The starting design is an 86-residue minibinder of three helices that lies against a DUF4240 domain-containing protein, mainly through its second and third helices. All structures and changes in binding described here come from computational prediction, with nothing measured at the bench.

Target sequence: MRLRNSFWALLGQPATEAPEAVVERVRGAMLSALVEHLGPEGQELKQQVHFAHDIESLWYLRPEIMNAMAARRGEARARVCMTGLTALFKDHHPGAASSRFGAL

Starting binder sequence: GVYSLIFKLVKKMRDRKLMRRFKKAFEKHLRDMEKTLKALKARRKRFKREGPYKLALEETEQQIKDLEENIKEVKEIIRELKRKLS

Here is the predicted structure of the unmutated complex.
């Protein structure tokens, strides 16, 4: 568990939406995008997404996913996909406000 | 941000057992953050060398910038806890 979640648990703050439920929702969306756009060539990334155990790990996989999608489908289509995936992190990761995938 | 709120809480802390627990937790967090930063810098080098698509490199550079700022803030929190516990 990342320090951020552990810190809030130590302060006794209730989870308004379970962090696990958010993580699984984002994981599912990322896996679906990888299957749809990359097929077998996305297998290493799919394994990394599958075994990521927190929202932070999924967040840091986004540039690798972007790079692989752009190589296969072109940058414009990859950007649209990554914009959609990045939006799922709203309110769950502070970097969502500054992400290049959402600001174009 | 959240670290500035945490810093304000740490300044008001008086429970030494709680402060020691927080210091250990933040030191572990810092080690994890530094591992992540090293991995992001290696990714940036790879993306620059292999000519990756502009947006993926730009996102990686933004992640490095944000993480470096967060590392500075966590170091300040740890320094304050060390000072109060000394």
């Amino acid at each position: 568990m990342r320090l951020r979640n552990s810190f809030w648990a130590l302060l006794g703050q209730p989870a308004t939406e379970a962090p696990e439920a958010v993580v699984e929702r984002v994981r599912g969306a990322m896996l679906s995008a990888l299957v749809e756009h990359l097929g077998p060539e996305g297998q290493e990334l799919k394994q990394q997404v599958h075994f990521a155990h927190d929202i932070e790990s999924l967040w840091y996989l986004r540039p690798e996913i972007m790079n692989a999608m752009a190589a296969r489908r072109g940058e414009a289509r990859a950007r649209v996909c990554m914009t959609g995936l990045t939006a799922l992190f709203k309110d769950h990761h502070p970097g969502a406000a500054s992400s290049r995938f959402g600001a174009l | 941000g959240v670290y500035s709120l945490i810093f304000k809480l740490v300044k008001k802390m008086r429970d030494r057992k709680l402060m020691r627990r927080f210091k250990k937790a933040f030191e572990k967090h810092l080690r994890d953050m530094e591992k992540t930063l090293k991995a992001l810098k290696a990714r940036r080098k790879r993306f620059k060398r292999e000519g990756p698509y502009k947006l993926a490199l730009e996102e990686t550079e933004q992640q490095i910038k944000d993480l470096e700022e967060n590392i500075k803030e966590v170091k300040e929190i740890i320094r304050e806890l060390k000072r109060k516990l000394s």

On the binder's second helix, Thr36 and Leu40 cover target Tyr60, Arg43 and Arg46 pair with target Glu64, and Phe47 rests against target Pro63, Glu64 and Asn67. On the third, Leu55 and Ala56 meet target Met66, while Glu59 reaches target Arg62 and the loop from Ser99 to Phe101. Binder Ile6, Phe22 and Phe26 form another patch around target Phe7. Each variant is made from, and compared with, the parent sequence, meaning the best design up to that point.

Ile6 to Ala in the first helix, with Phe22 to Ile in the second, ranks better than the start. Ile22 keeps the contact with target Phe7 but gives up target Leu10, which Ala6 now grazes. Binder positions 6 and 26 both leave target Phe7. Smaller side chains may let this patch settle more comfortably, though the contacts show no clear gain and neither edit is tested alone. Both enter the parent sequence.

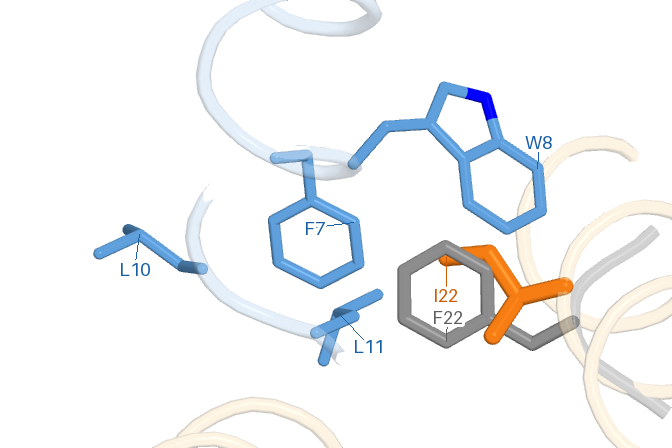
Phe22 to Ile beside target Phe7, Trp8, Leu10 and Leu11, with the old side chain gray, the new one orange and target residues blue. Throughout, dashed lines are the polar contacts of just the one model drawn; the description keeps to bonds found in a majority of the models.

His29 to Tyr together with Leu55 to Tyr is predicted to weaken binding. Leu55 lies against target Met66, Arg79 and Phe101, and its backbone hydrogen-bonds to target Glu75. The tyrosine adds a hydrogen bond to target Arg79 but loses that backbone bond and target Phe101. Tyr29 only brushes target Glu56, where the histidine had no stable partner. Position 55 seems the likelier cause, and neither edit is kept.

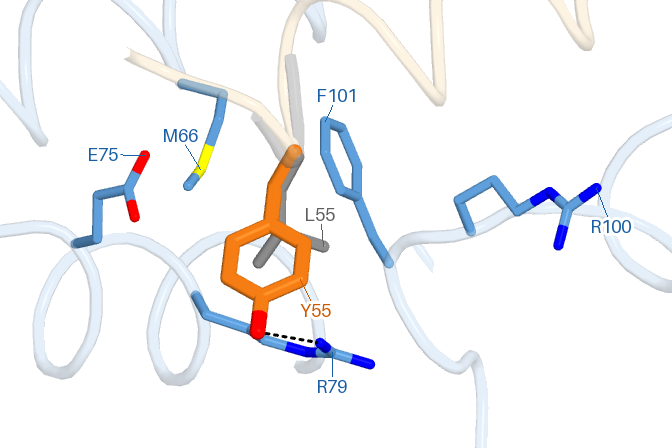
Leu55 to Tyr among target Met66, Glu75, Arg79, Arg100 and Phe101.

Changing Phe47 to Arg ranks lower than the parent sequence. The ring's contact with target Pro63, Glu64 and Asn67 gives way to a salt bridge with that same glutamate. Binder Arg43 and Arg46 already pair with it, so another positive charge probably adds too little to repay the lost packing. Phe47 stays.

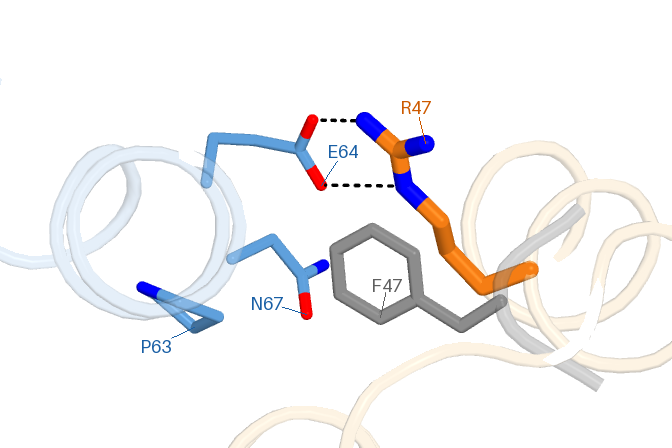
Phe47 to Arg opposite target Pro63, Glu64 and Asn67.

Glu34 to Lys, in the second helix, leaves the ranking essentially unchanged. Neither side chain has a lasting contact with the target, which is consistent with a charge reversal mattering little here. The edit is not carried forward.

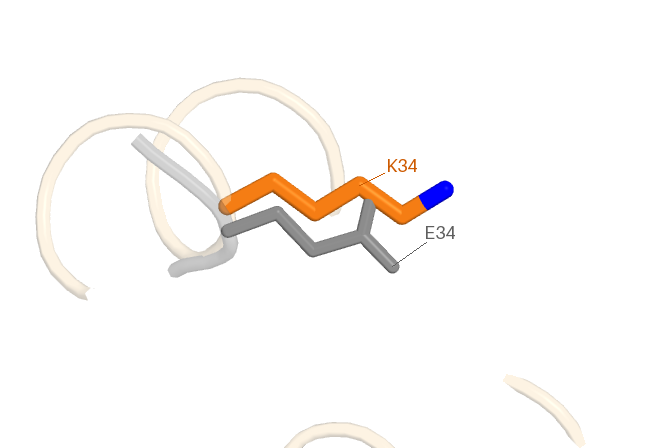
Glu34 to Lys, with no target residue near enough to draw.

The variant pairing Leu55 to Lys with Glu58 to Lys ranks worse. Lys55 touches only target Leu104, abandoning the leucine's partners, and Lys58 loses the glutamate's contact with target Arg100. The binder shifts, and its Glu59 no longer hydrogen-bonds to target Ser99. New positive charges near target Arg79 and Arg100 may be repelled, although the two edits' effects cannot be separated. Both are dropped.

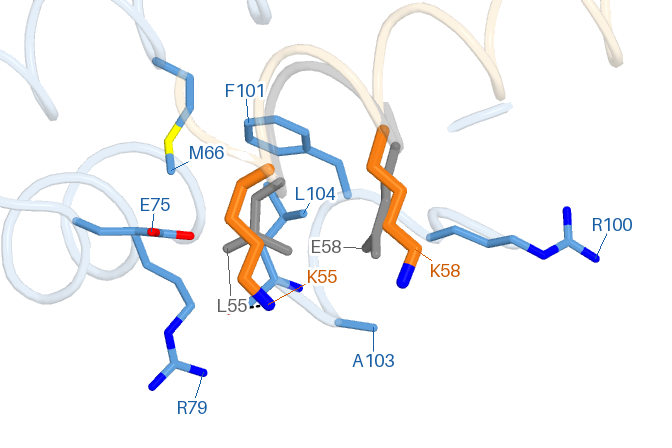
Leu55 to Lys and Glu58 to Lys near target Met66, Arg79, Arg100, Phe101 and Leu104.

With Gln62 to Tyr, in the third helix, predicted binding weakens. The glutamine rests against target Ser98. The tyrosine makes a hydrogen bond to that serine, but binder Asp66 loses its own, so the bulkier residue appears to displace an existing interaction. The parent sequence retains Gln62.

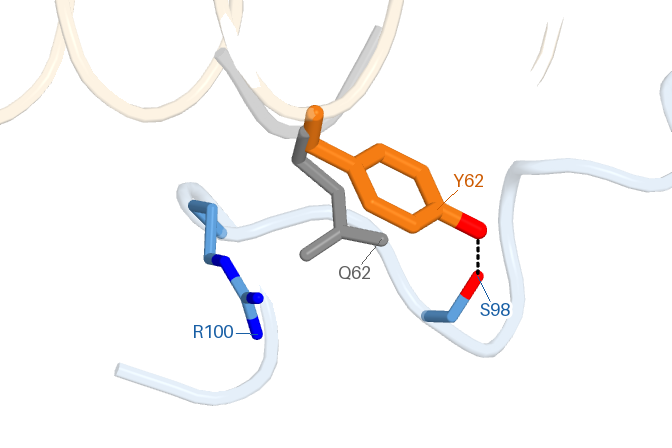
Gln62 to Tyr next to target Ser98 and Arg100.

Glu59 to Phe ranks far worse. The glutamate forms a salt bridge with target Arg62, hydrogen-bonds to target Ser99 and the backbone of target Arg100, and lies against target Pro63 and Phe101. With phenylalanine, the binder can no longer be placed reliably on the target. A nonpolar ring cannot supply the charge or the hydrogen bonds, which suggests that this polar network anchors the complex. The edit is discarded.

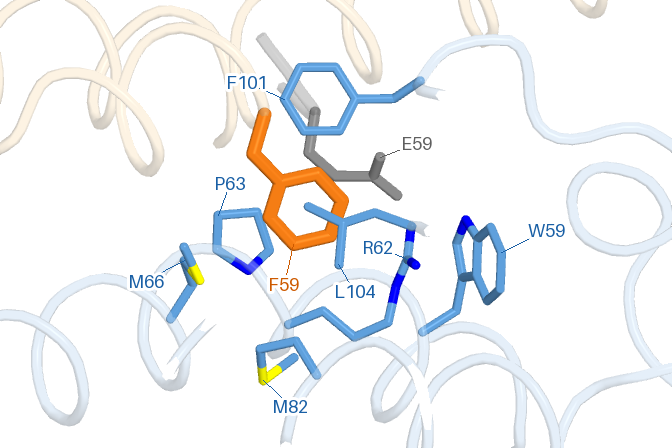
Glu59 to Phe amid target Trp59, Arg62, Pro63, Met66 and Phe101.

Phe47 to Lys is predicted to weaken binding and is set aside. Like arginine, lysine trades the ring's broad contact for a salt bridge with target Glu64, and here binder Arg46 loses its own bridge. Both variants also lose the backbone hydrogen bonds from binder Lys54 and Leu55 to target Glu75. Together they suggest that a flat, nonpolar face suits this spot better than a flexible cation.

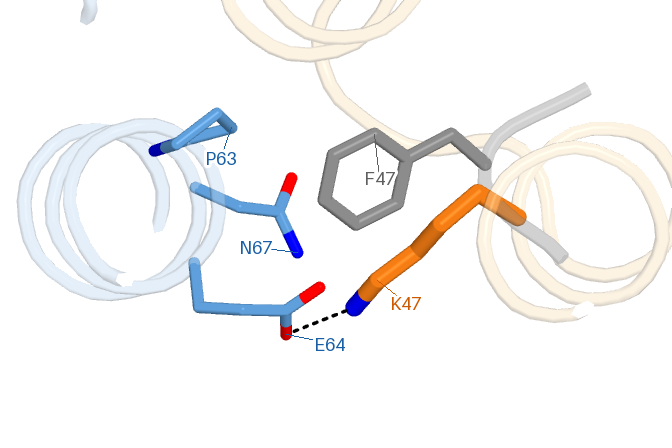
Phe47 to Lys opposite target Pro63, Glu64 and Asn67.

Combining Arg46 to Lys with Glu59 to Leu gives a variant that ranks far lower. The prediction yields no dependable arrangement, so the new contacts are unknown. Lysine preserves the charge that Arg46 offers target Glu64, whereas leucine removes the carboxylate that engages target Arg62 and the nearby loop. Given the phenylalanine result, position 59 is the likely cause, though the lysine may contribute. Neither edit is adopted.

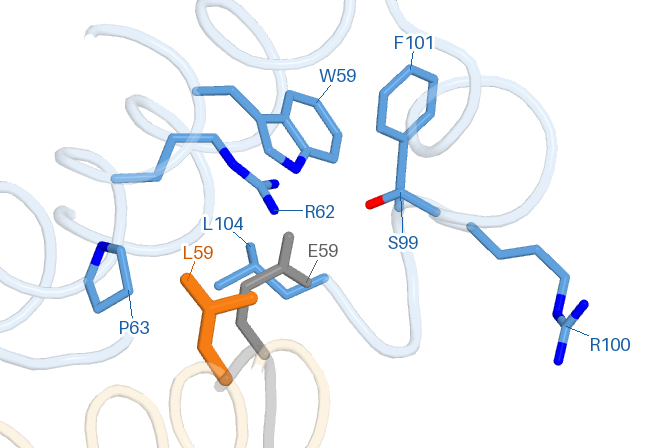
Glu59 to Leu with target Arg62, Pro63, Ser99, Arg100 and Phe101.

Leu18 to Trp, in the second helix, ranks about level with the parent sequence. The leucine skims target Arg4, and the tryptophan makes similarly slight contact with target Leu10, while binder Phe26 regains target Phe7. The large ring seems to find little to cover at this edge of the interface, and Leu18 remains.

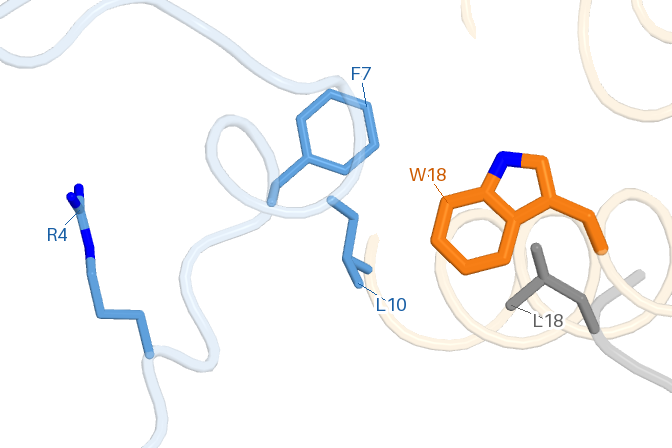
Leu18 to Trp near target Arg4, Phe7 and Leu10.

Pro52 to Ala, in the loop between the second and third helices, is predicted to strengthen binding. The residue itself only trades a glancing contact with target Glu75 for one with target Asn67. Its neighbor Tyr53 gains a backbone hydrogen bond to target Asn67 and contact with target Glu75, while binder Lys54 and Leu55 lose their backbone bonds to that glutamate. Removing proline's constraint may let the loop sit better. A similar exchange of bonds accompanies both Phe47 variants, however, so it is no guarantee of improvement. Ala52 joins the parent sequence.

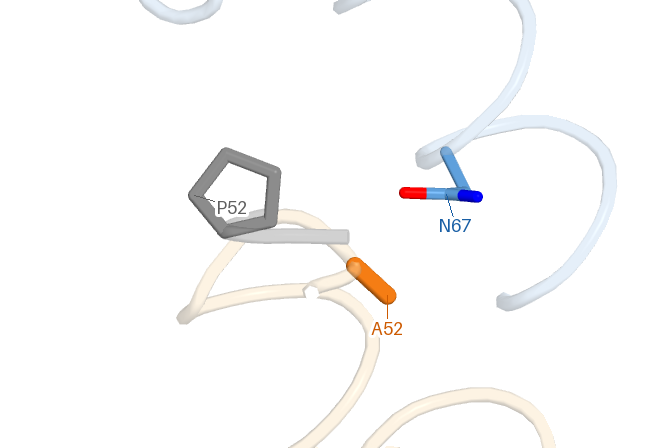
Pro52 to Ala beside target Asn67, with the old binder laid onto the new pose.

Leu9 to Phe plus Arg46 to Tyr ranks lower. In the first helix, position 9 moves from target Leu11 to target Phe7 and Leu10. Tyr46 finds no consistent partner, so the arginine's salt bridge to target Glu64 is gone. That loss is a plausible cause, but the phenylalanine could share the blame. The parent sequence is unchanged.

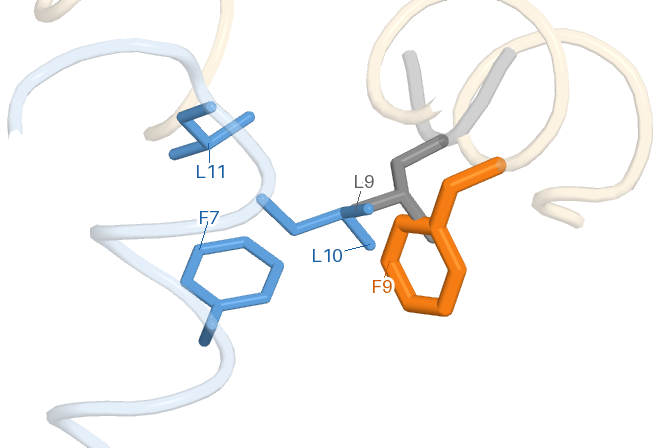
Leu9 to Phe against target Phe7, Leu10 and Leu11.

On its own, Leu55 to Phe ranks worse. The ring keeps target Met66, Arg79 and Phe101 but misses target Arg100, which the leucine reaches in the current parent sequence, and binder Tyr53 loses contact with target Glu75. Both side chains are hydrophobic, so the difference probably lies in shape, in keeping with the earlier tyrosine variant. Leucine is retained.

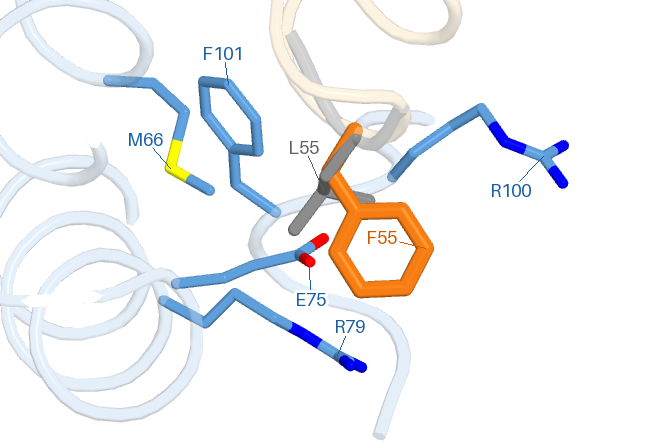
Leu55 to Phe among target Met66, Glu75, Arg79, Arg100 and Phe101.

The loop edit Tyr53 to Ala ranks higher. Alanine gives up the ring's contacts with target Ala70, Ala71 and Glu75 but keeps the backbone hydrogen bond to target Asn67, and the backbone of binder Leu55 bonds to target Glu75 again. The ring may have hindered the backbone from holding both partners at once. Ala53 is carried into the parent sequence.

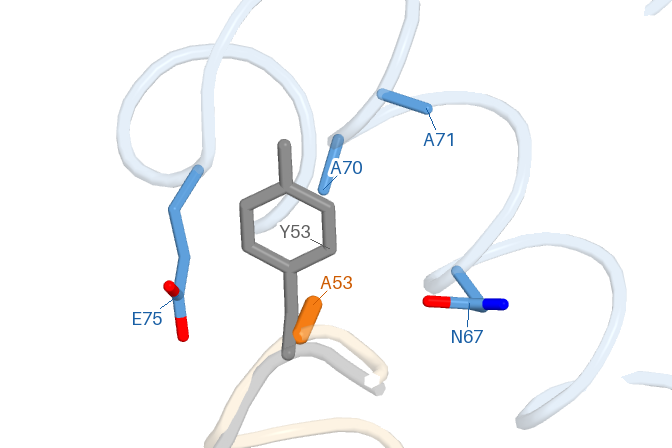
Tyr53 to Ala alongside target Asn67, Ala70, Ala71 and Glu75.

Val2 to Lys with Ala56 to Gly is predicted to weaken binding greatly. Near the binder's N terminus, Lys2 loses the valine's contact with target Pro94. Ala56 fits against target Met66 and Asn67, whereas glycine only grazes target Pro63, Met66 and Phe101. Hydrogen bonds from binder Leu55 to target Glu75 and from binder Asp66 to target Ser98 also vanish. Glycine removes a packing methyl group and tends to destabilize helices, which could explain much of the drop, but its effect is not isolated. Both edits are rejected.

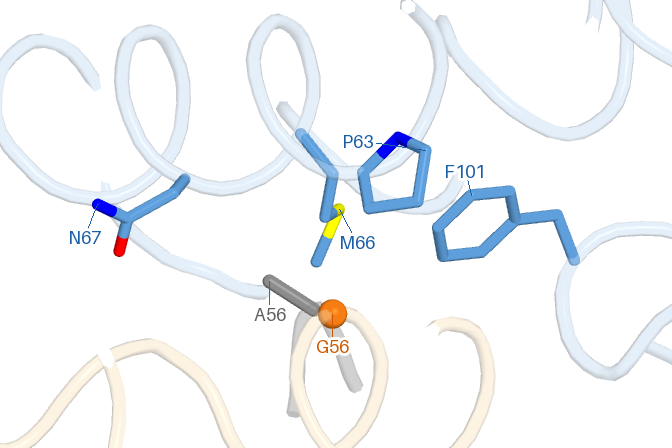
Ala56 to Gly facing target Pro63, Met66, Asn67 and Phe101.

Leu55 to Asp ranks worse than the parent sequence and is not kept. Aspartate forms a salt bridge with target Arg79 and touches target Phe101, but loses target Met66 and the backbone bond to target Glu75. Binder Asp66 also parts from target Ser98. As at position 47, a new charge pair apparently fails to make up for lost nonpolar contact.

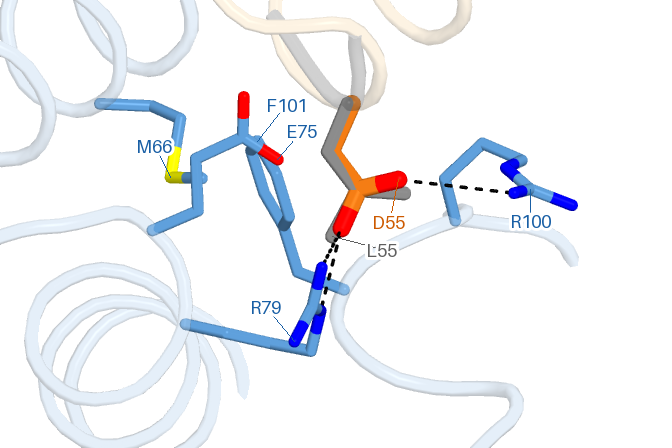
Leu55 to Asp among target Met66, Glu75, Arg79, Arg100 and Phe101.

The best design overall carries Ile6 to Ala, Phe22 to Ile, Pro52 to Ala and Tyr53 to Ala. It ranks far better than the start, and its interface is predicted with confidence.

Final binder sequence: GVYSLAFKLVKKMRDRKLMRRIKKAFEKHLRDMEKTLKALKARRKRFKREGAAKLALEETEQQIKDLEENIKEVKEIIRELKRKLS

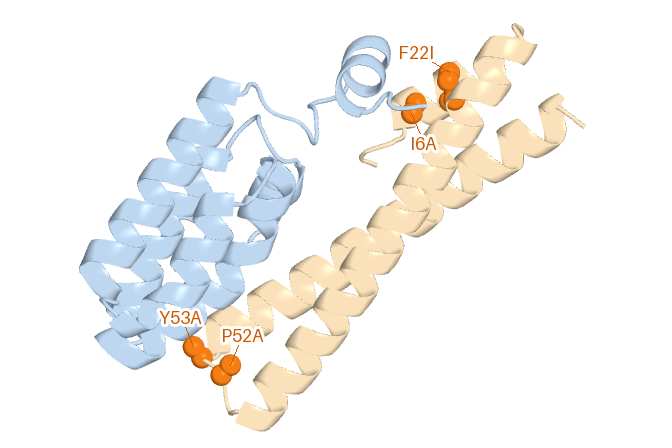
The whole final complex, with the target pale blue, the binder pale orange and side chains that differ from the start as orange spheres.

Against this target, the predictions favor a glutamate at binder position 59, linking target Arg62 to the loop at Ser99 and Arg100. Around it they favor nonpolar side chains of suitable shape: phenylalanine at 47 over target Pro63 and Asn67, leucine at 55 against target Met66 and Arg79, and probably alanine at 56. Glutamine at 62 leaves binder Asp66 free to bond to target Ser98. Binder Arg43 and Arg46 at target Glu64, and binder Thr36, Leu40 and Gln63 around target Tyr60, persist in the final design, though none is tested alone.

The predictions also prefer alanines at loop positions 52 and 53, where the nearby backbone bonds to target Asn67 and Glu75, and the smaller pair of Ala6 and Ile22 near target Phe7. They disfavor hydrophobic replacements at 59, positive charge at 47, aromatic or charged residues at 55, tyrosine at 62 and, less certainly, glycine at 56. In these models, a new salt bridge or hydrogen bond from a side chain is a poor trade when it displaces good packing or an existing bond.